# Fitting an antibody Fv to a DUF6894 domain

An acidic surface interspersed with hydrophobic side chains poses a chemical problem: a binder must cover the nonpolar parts without leaving buried carboxylates short of partners. The target here is a DUF6894 domain-containing protein from Methylobacterium, and the site spans strands, a helix and loops. All structures and binding outcomes below are computed predictions, with no assay behind them.

Target sequence: MPQRYFFRLVHAETVIEDPTGVVADDLDQALVEALAAIAELRTEGELPGDAGDWQLEIKDEAGILLSTLHLD

Starting Fv: VH: DVQLQESGPSLVKPSQTLSLTCSVTGDPSKIKSISWIRKFPGNRLEYMGYVFKQGMIFYNPSLKSRISITRDTSKNQYYLDLNSVTTEDTATYYCANPLRGYWGQGTLVTVSA VL: DIVLTQSPATLSVTPGNSVSLSCRASQSISSYLHWYQQKSHESPRLLIKYASTLESGIPSRFSGSGSGTDFTLSINSVETEDFGMYFCQQNYELPMTFGGGTKLEIK

Predicted starting complex, target first:
């Protein structure tokens, strides 16, 4: 069943987030969408050079944390 | 190619909301994000924040309680709202994709009673 | 926030001579430093990405060097169209920040 997933990139006090989210069939597809967006941030120079210390958080519509991935 | 153009009022009163539009023309598919950058009198540049076409947003913490950046992908427009302005917000405002070399022409917004 | 300090604030040069502009970061930013030119009443123009990569369409008399904290923009044989403001910018850490600028003017 598709649902809406919300992304955050977090490092200390700094946050990049997607308050709109994306609709995906499952968490695996949501992760694919998030990683594609992160790759594009890097291409645009919008992801800082110290991004290796950042974590990707994925939450559902209820705000429940479903996954955390350490970026490198 | 891609063109960016800012539009909105040139004069805003203190305590009001400054609202600007960035219109993307030419080949909008080449724009993945829009940043808002302002230049104060005296040539100081400040990075205000950005919105990625997928919806990811960053706001400079110095502006976090006052700034909103949004988009309408069907119109290829991006919007800046800055609430509760003071005379210290007087600046030339640019929309840009800086590292792809795309900048609007800039619009001077004066905050004055 | 990372502070970028540009020097000198103003640089006077006779066309045909070469110049170097300095940008110093308050902490290491690796090579995440970019250079822009801004002439009066114009928008910034990207010259150099990632310390040393010349942007397409920028004359080869422009070059960049450095890493860590000390960065240099060099202009070999300055032409009259080169006069204006030059800014460095870092994207190593958010918020992204700009230097205070160097004004290049005719001597």
């Amino acid at each position: 069943m598709p649902q809406r997933y919300f992304f955050r990139l977090v490092h200390a006090e700094t946050v990049i987030e997607d308050p709109t989210g994306v609709v995906a069939d499952d968490l695996d597809q949501a992760l694919v969408e998030a990683l594609a967006a992160i790759a594009e941030l890097r291409t645009e120079g919008e992801l800082p050079g110290d991004a290796g210390d950042w974590q990707l958080e994925i939450k559902d519509e209820a705000g429940i944390l479903l996954s955390t991935l350490h970026l490198d | 190619d891609v063109q960016l153009q800012e539009s909105g009022p040139s004069l805003v009163k203190p305590s009001q909301t400054l609202s600007l539009t960035c219109s993307v023309t030419g080949d909008p598919s080449k724009i993945k994000s829009i940043s808002w950058i302002r230049k104060f009198p005296g040539n100081r540049l400040e990075y205000m924040g950005y919105v990625f076409k997928q919806g990811m947003i960053f706001y400079n913490p110095s502006l976090k309680s006052r700034i909103s950046i949004t988009r309408d992908t069907s119109k290829n427009q991006y919007y800046l709202d800055l609430n509760s302005v003071t005379t210290e917000d007087t600046a030339t405002y640019y929309c840009a994709n800086p590292l792809r070399g795309y900048w609007g022409q800039g619009t001077l917004v004066t905050v004055s009673a | 926030d990372i502070v970028l300090t540009q020097s000198p604030a103003t640089l006077s040069v006779t066309p045909g001579n070469s110049v170097s502009l300095s940008c110093r970061a308050s902490q290491s930013i690796s090579s995440y430093l970019h250079w822009y030119q801004q002439k009066s009443h114009e928008s910034p123009r990207l010259l150099i990405k990632y310390a040393s990569t010349l942007e397409s369409g920028i004359p080869s008399r422009f070059s960049g060097s450095g890493s860590g904290t000390d960065f240099t923009l060099s202009i070999n044989s300055v032409e009259t169209e080169d006069f204006g403001m030059y800014f460095c910018q870092q994207n190593y850490e958010l918020p992204m920040t700009f230097g205070g600028g160097t004004k290049l003017e005719i001597k």

HC and LC mark the binder's heavy- and light-chain residues, numbered sequentially along each chain. Each variant is built on the running best and compared with it.

## 1. HC K32H, HC R100Y, LC Y92K

Following these substitutions, the Fv is predicted to bind far less tightly. Originally, HC K32 in CDR-H1 lies against target E40 and E44, HC R100 in CDR-H3 forms a salt bridge with target E44, and LC Y92 in CDR-L3 holds target G49 and D50. The variant cannot be placed reliably, so its contacts are unknown. Removing positive charge beside the acidic helix may contribute. The starting design stays.

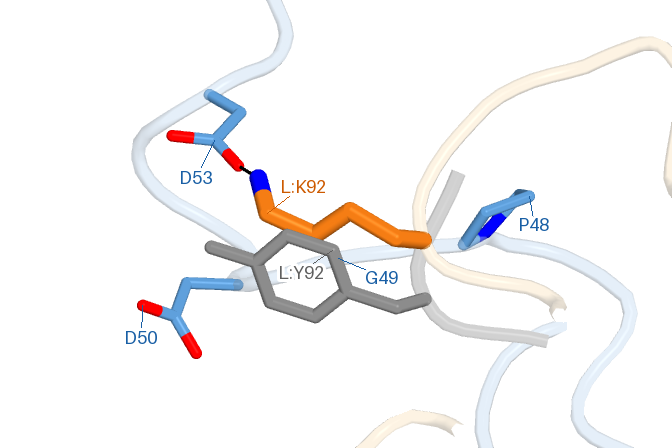
LC Y92K near target P48, G49, D50 and D53, with the old side chain gray, the new one orange and the target blue. Dashes in these pictures mark polar contacts in a single prediction; the description keeps to bonds found in a majority of the models.

## 2. HC S33T, LC M96F

This substitution set is predicted to outperform the running best. HC 33 in CDR-H1 gives up its hydrogen bond to target E46 but still touches it. In CDR-L3, LC F96 reaches target P48 as well as E46, and HC K53 gains a salt bridge with target E40. An aromatic ring against proline plausibly helps, though neither change is isolated. Both are carried forward.

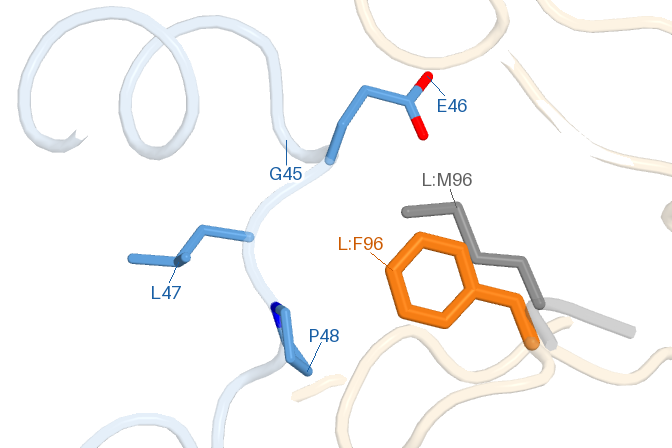
LC M96F beside target G45, E46, L47 and P48.

## 3. HC M56F, LC S31D

For this pair, the model expects binding to hold about level. HC M56 in CDR-H2 touches target F7, I16 and D18; phenylalanine adds L9, E17, A37 and I38. LC 31 in CDR-L1 has no lasting contact either way. The contacts do not explain why broader packing brings no gain, and neither substitution is kept.

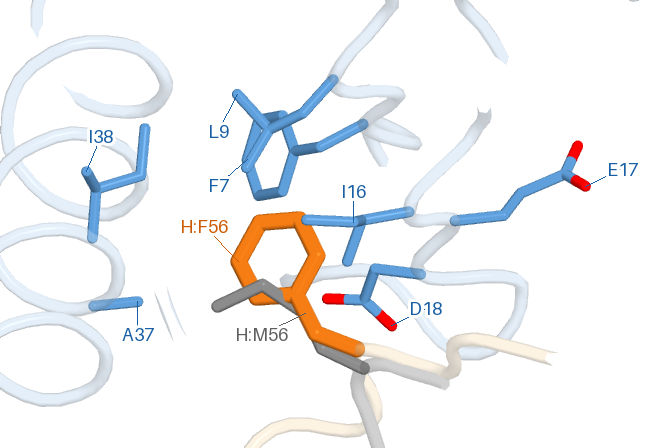
HC M56F among target F7, L9, I16, E17, D18, A37 and I38.

## 4. HC F52Q

Looking at HC F52Q, the predicted binding verdict is strongly favorable. The CDR-H2 phenylalanine rests against target A37, E40 and L41. Glutamine keeps the L41 contact and hydrogen-bonds to E40 and the A37 backbone. HC K32 and T33 also gain hydrogen bonds to target E44, while the HC K53 salt bridge goes. An amide apparently suits this partly polar helix face better than a ring, which cannot satisfy a carboxylate. This becomes the running best.

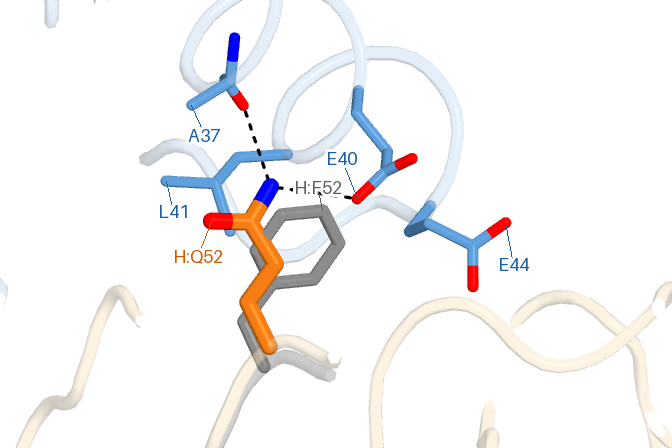
HC F52Q facing target A37, E40, L41 and E44.

## 5. HC G55R, HC M56V

Following these CDR-H2 substitutions, the Fv is predicted to bind less tightly. Where glycine only grazes the target, HC R55 forms a salt bridge with target D18. HC V56 gains target F7 but loses L9, E17 and D18, and HC T33 loses a hydrogen bond to target E44. The shorter side chain or the loss of glycine's flexibility may outweigh the new ion pair. Both are dropped.

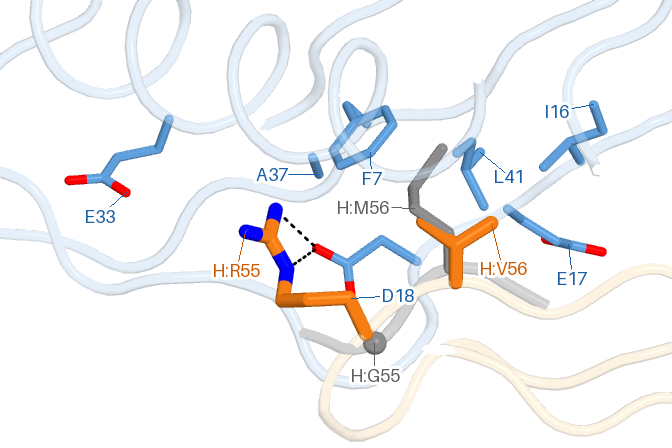
HC G55R and M56V near target F7, I16, D18 and L41.

## 6. LC E93R

This substitution is predicted to roughly match the running best. In CDR-L3, it turns a like-charge approach to target D50 into a salt bridge. Water may screen this pair enough that its charge matters little. LC E93 stays.

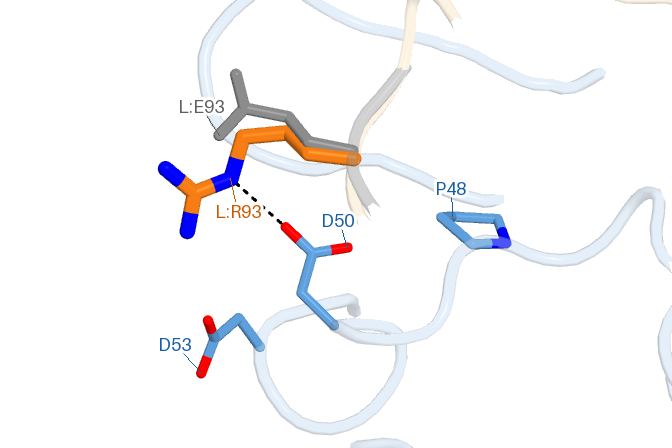
LC E93R near target P48, D50 and D53.

## 7. HC Y50L, HC Q54E

Looking at these CDR-H2 substitutions, the predicted verdict is unfavorable. HC Y50 touches target L41 and E46 and hydrogen-bonds to the E46 backbone; leucine retains only the E46 contact. HC Q54 skims the surface, whereas glutamate puts negative charge near target E40. Either the lost bond or the repulsion could be responsible. Neither change is kept.

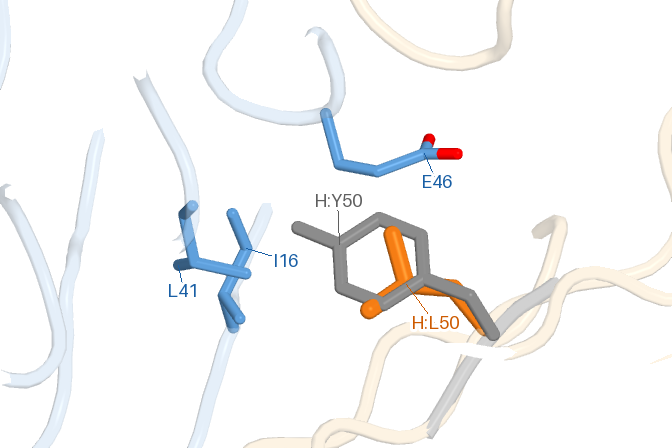
HC Y50L beside target I16, L41 and E46.

## 8. HC F58I, LC Y92K

For this pair, the model expects binding to fall sharply. HC 58 in CDR-H2 goes from brushing target T14, V15 and I16 to resting on I16. LC K92 preserves tyrosine's contacts and backbone hydrogen bonds with target G49 and D50, so the contacts leave the fall unexplained. LC Y92K also appears in variant 1, which casts suspicion on it without isolating it. Both aromatics stay.

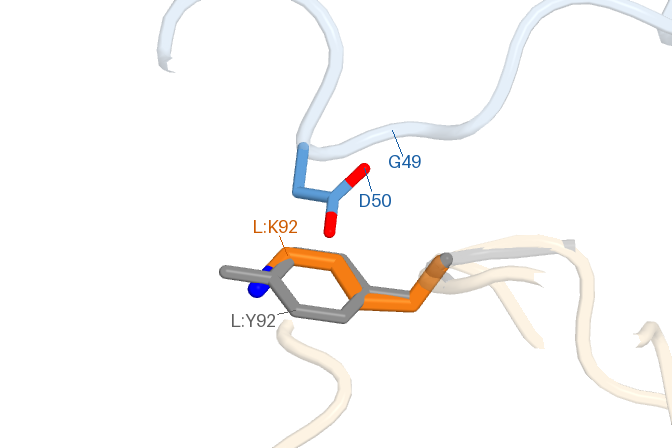
LC Y92K beside target G49 and D50.

## 9. HC I57S, LC E93D

Following these substitutions, predicted binding is much weaker. HC S57 in CDR-H2 keeps the backbone pairing with target E17 and adds a hydrogen bond there, but loses isoleucine's contact with P19. LC D93 still places negative charge near target D50. HC K32 also loses its bond to target E44, and LC L94 its contact with target W54. The cost may be spread across the interface. Both changes are discarded.

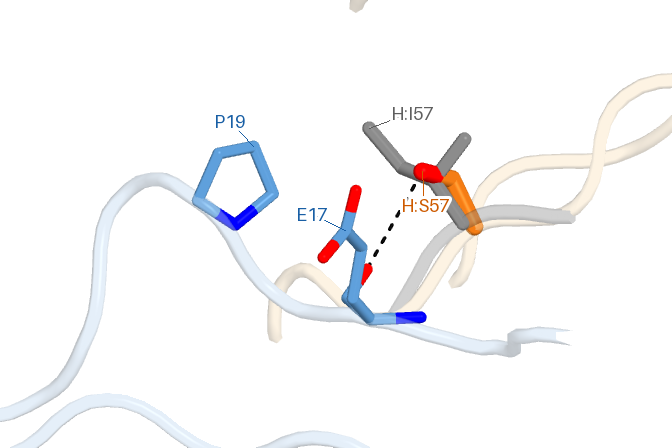
HC I57S beside target E17 and P19.

## 10. HC P28A, HC M56F, LC E93Q

This set is predicted to outperform the running best. HC F56 extends methionine's reach to target F7, A37 and I38, keeping L9, I16, D18 and L41. HC Q54 now hydrogen-bonds to target D18 and the G21 backbone, though HC Q52 loses its bond to target A37. LC Q93 removes the like charge near target D50, and HC 28 in CDR-H1 remains off the interface.

Fuller hydrophobic packing is a plausible cause, but variant 3 included HC M56F without a gain, so credit stays with the set. All three are carried forward.

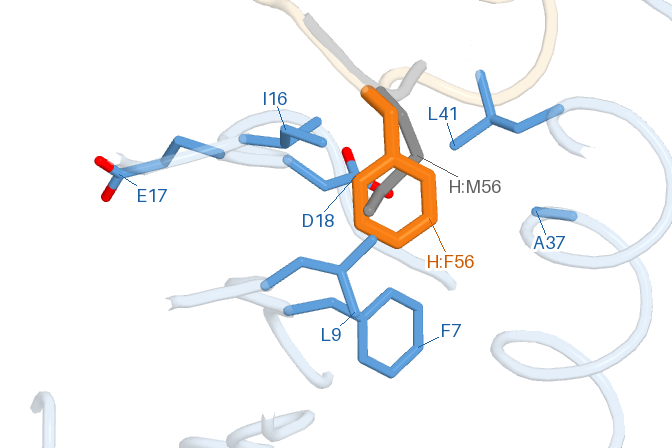
HC M56F among target F7, L9, I16, D18, A37 and L41.

## 11. HC I57H

Looking at HC I57H, the predicted verdict is about neutral. Histidine preserves both the backbone bond to target E17 and the contact with P19, suggesting that the side chain has some latitude. Isoleucine stays.

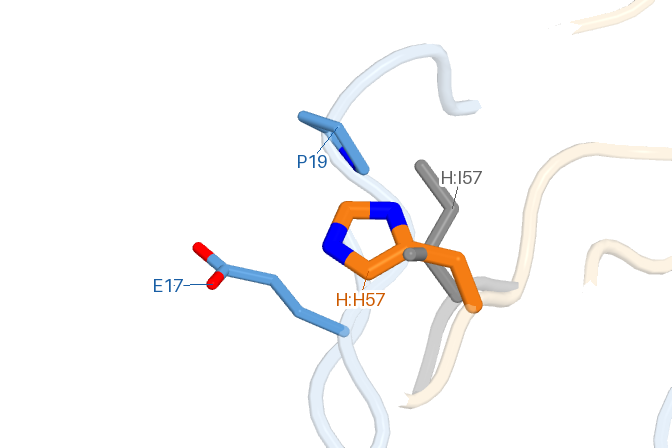
HC I57H beside target E17 and P19.

## 12. HC F56G

For HC F56G, the model expects a steep fall in binding. Glycine leaves the hydrophobic patch between the target's strands and helix, only grazing E17 and D18. HC Q54 also loses its hold on target D18, G21 and V22. This lone substitution suggests that the ring both fills the patch and positions its loop. It is not kept.

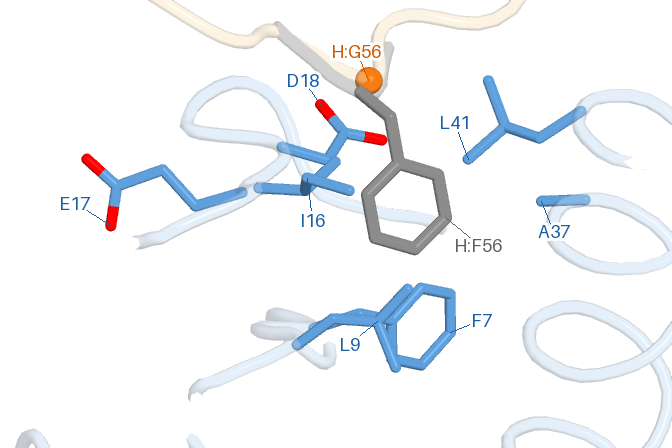
HC F56G facing target F7, L9, I16, D18, A37 and L41.

## 13. HC T33D, HC Y50W, LC L94I

Following these substitutions, the Fv is predicted to bind less tightly. HC D33 replaces threonine's hydrogen bonds to target E44 with a carboxylate close to both E44 and E46. HC W50 adds contact with target I16 and bonds to the E46 side chain instead of its backbone. In CDR-L3, LC I94 touches target T14, I16, P48 and W54, as leucine does. Repulsion is the likeliest cause, though it is not isolated. None is kept.

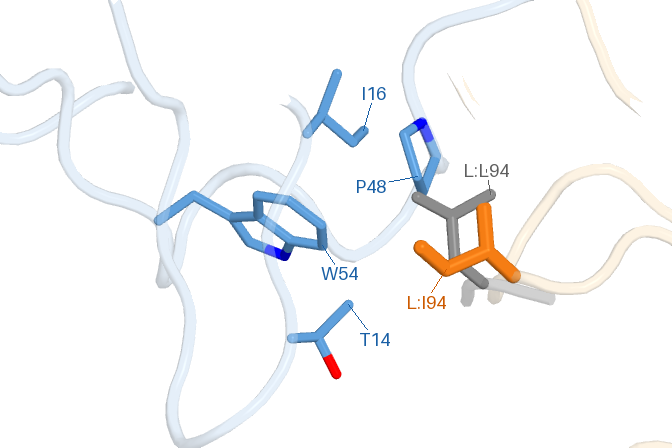
LC L94I among target T14, I16, P48 and W54.

## 14. HC F56R

This substitution is predicted to underperform the running best. Arginine forms a salt bridge with target D18 and still touches F7 and A37, but loses L9, I16, I38 and L41. HC Q54 again loses its bonds. The smaller penalty than glycine's fits partial filling of the patch, with charge an incomplete replacement for hydrophobic contact. Phenylalanine stays.

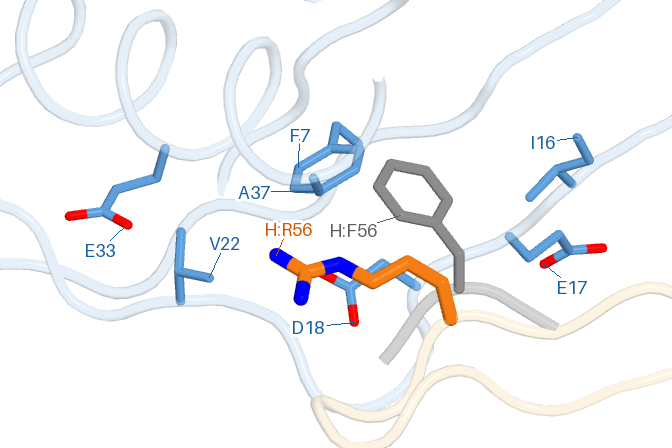
HC F56R near target F7, I16, D18 and A37.

## 15. HC A28P, HC T33S, LC F96A

Looking at this set, the predicted verdict is unfavorable. HC S33 bonds to target E46 instead of E44, and HC K32 loses its E44 bond too. LC A96 no longer reaches target E46 or P48, while HC 28 has no steady contact. Both a looser hold on the helix end and the missing ring may count. All three are dropped.

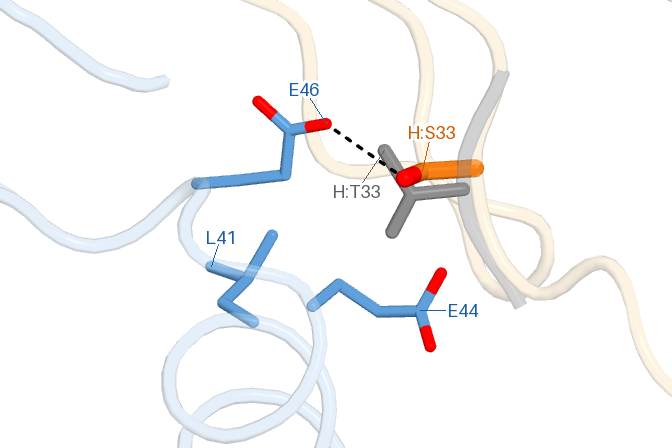
HC T33S near target L41, E44 and E46.

## 16. HC I57V

For HC I57V, the model expects binding to hold roughly steady. Valine keeps the backbone bond to target E17 but loses P19. That contact therefore seems dispensable, and its loss alone is unlikely to explain variant 9. The running best is unchanged.

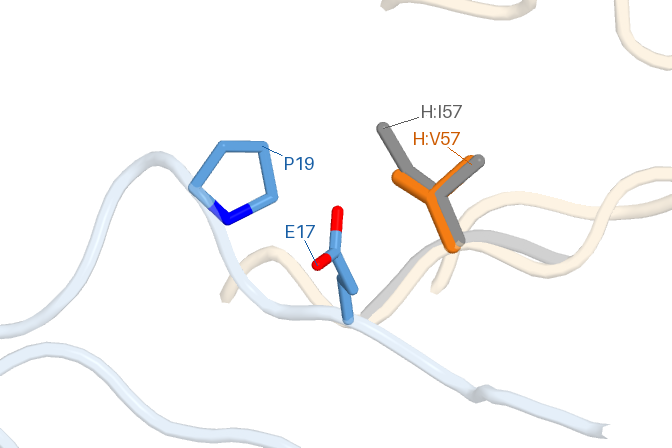
HC I57V beside target E17 and P19.

## 17. HC T33S, HC F56G

Following these substitutions, the Fv is predicted to bind far less tightly. Glycine again vacates the hydrophobic patch, while serine trades bonds to target E44 for one to E46. HC F56G alone is already very costly, so serine's share is unclear. Neither is kept.

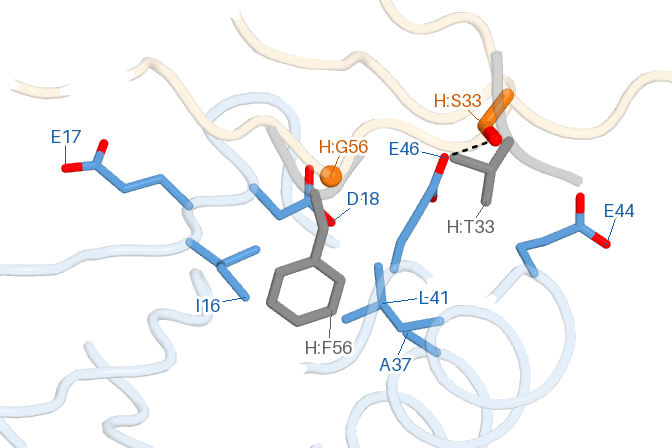
HC T33S and F56G near target I16, D18, L41, E44 and E46.

## What the target wants

The overall best is variant 10, carrying HC P28A, S33T, F52Q and M56F with LC E93Q and M96F. It is predicted to bind far better than the start, with a confidently modelled interface.

Final Fv: VH: DVQLQESGPSLVKPSQTLSLTCSVTGDASKIKTISWIRKFPGNRLEYMGYVQKQGFIFYNPSLKSRISITRDTSKNQYYLDLNSVTTEDTATYYCANPLRGYWGQGTLVTVSA VL: DIVLTQSPATLSVTPGNSVSLSCRASQSISSYLHWYQQKSHESPRLLIKYASTLESGIPSRFSGSGSGTDFTLSINSVETEDFGMYFCQQNYQLPFTFGGGTKLEIK

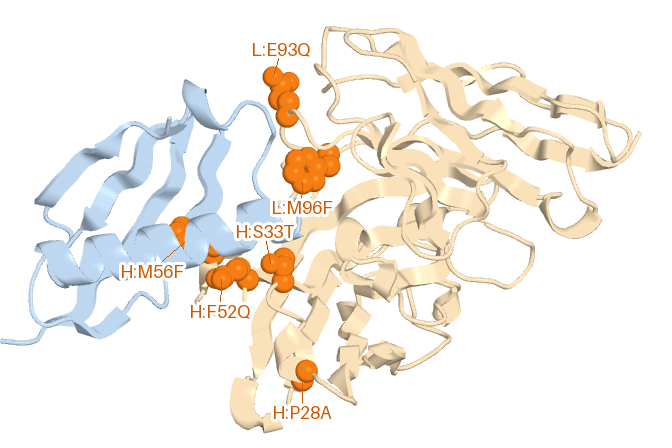
The final complex, with the target pale blue, the binder pale orange and side chains that differ from the start as orange spheres.

The predictions favor a large hydrophobic side chain at HC 56, covering target F7, L9, I16, A37, I38 and L41. Against the acidic helix and its adjoining loop, they favor hydrogen-bond donors: HC Q52 for target E40, HC T33 and N97 for E44, and HC S35, Y47 and Y50 for E46. Glutamine at HC 52 is the clearest single gain, and HC Q54 supplies another amide for target D18.

On the light chain, the favored design places nonpolar LC L94 and F96 around target P48, while LC N91 and Y92 pair with the backbone at G49 and D50. HC 57 pairs with the target E17 backbone and accepts isoleucine, valine or histidine.

The predictions disfavor glycine or arginine at HC 56. Less certainly, since these changes come in combination, they disfavor acids at HC 33 or 54 and lysine at LC 92. Despite the target's acidity, an added salt bridge is not enough to improve predicted binding; the modelled interface favors filled hydrophobic space and well-placed neutral donors.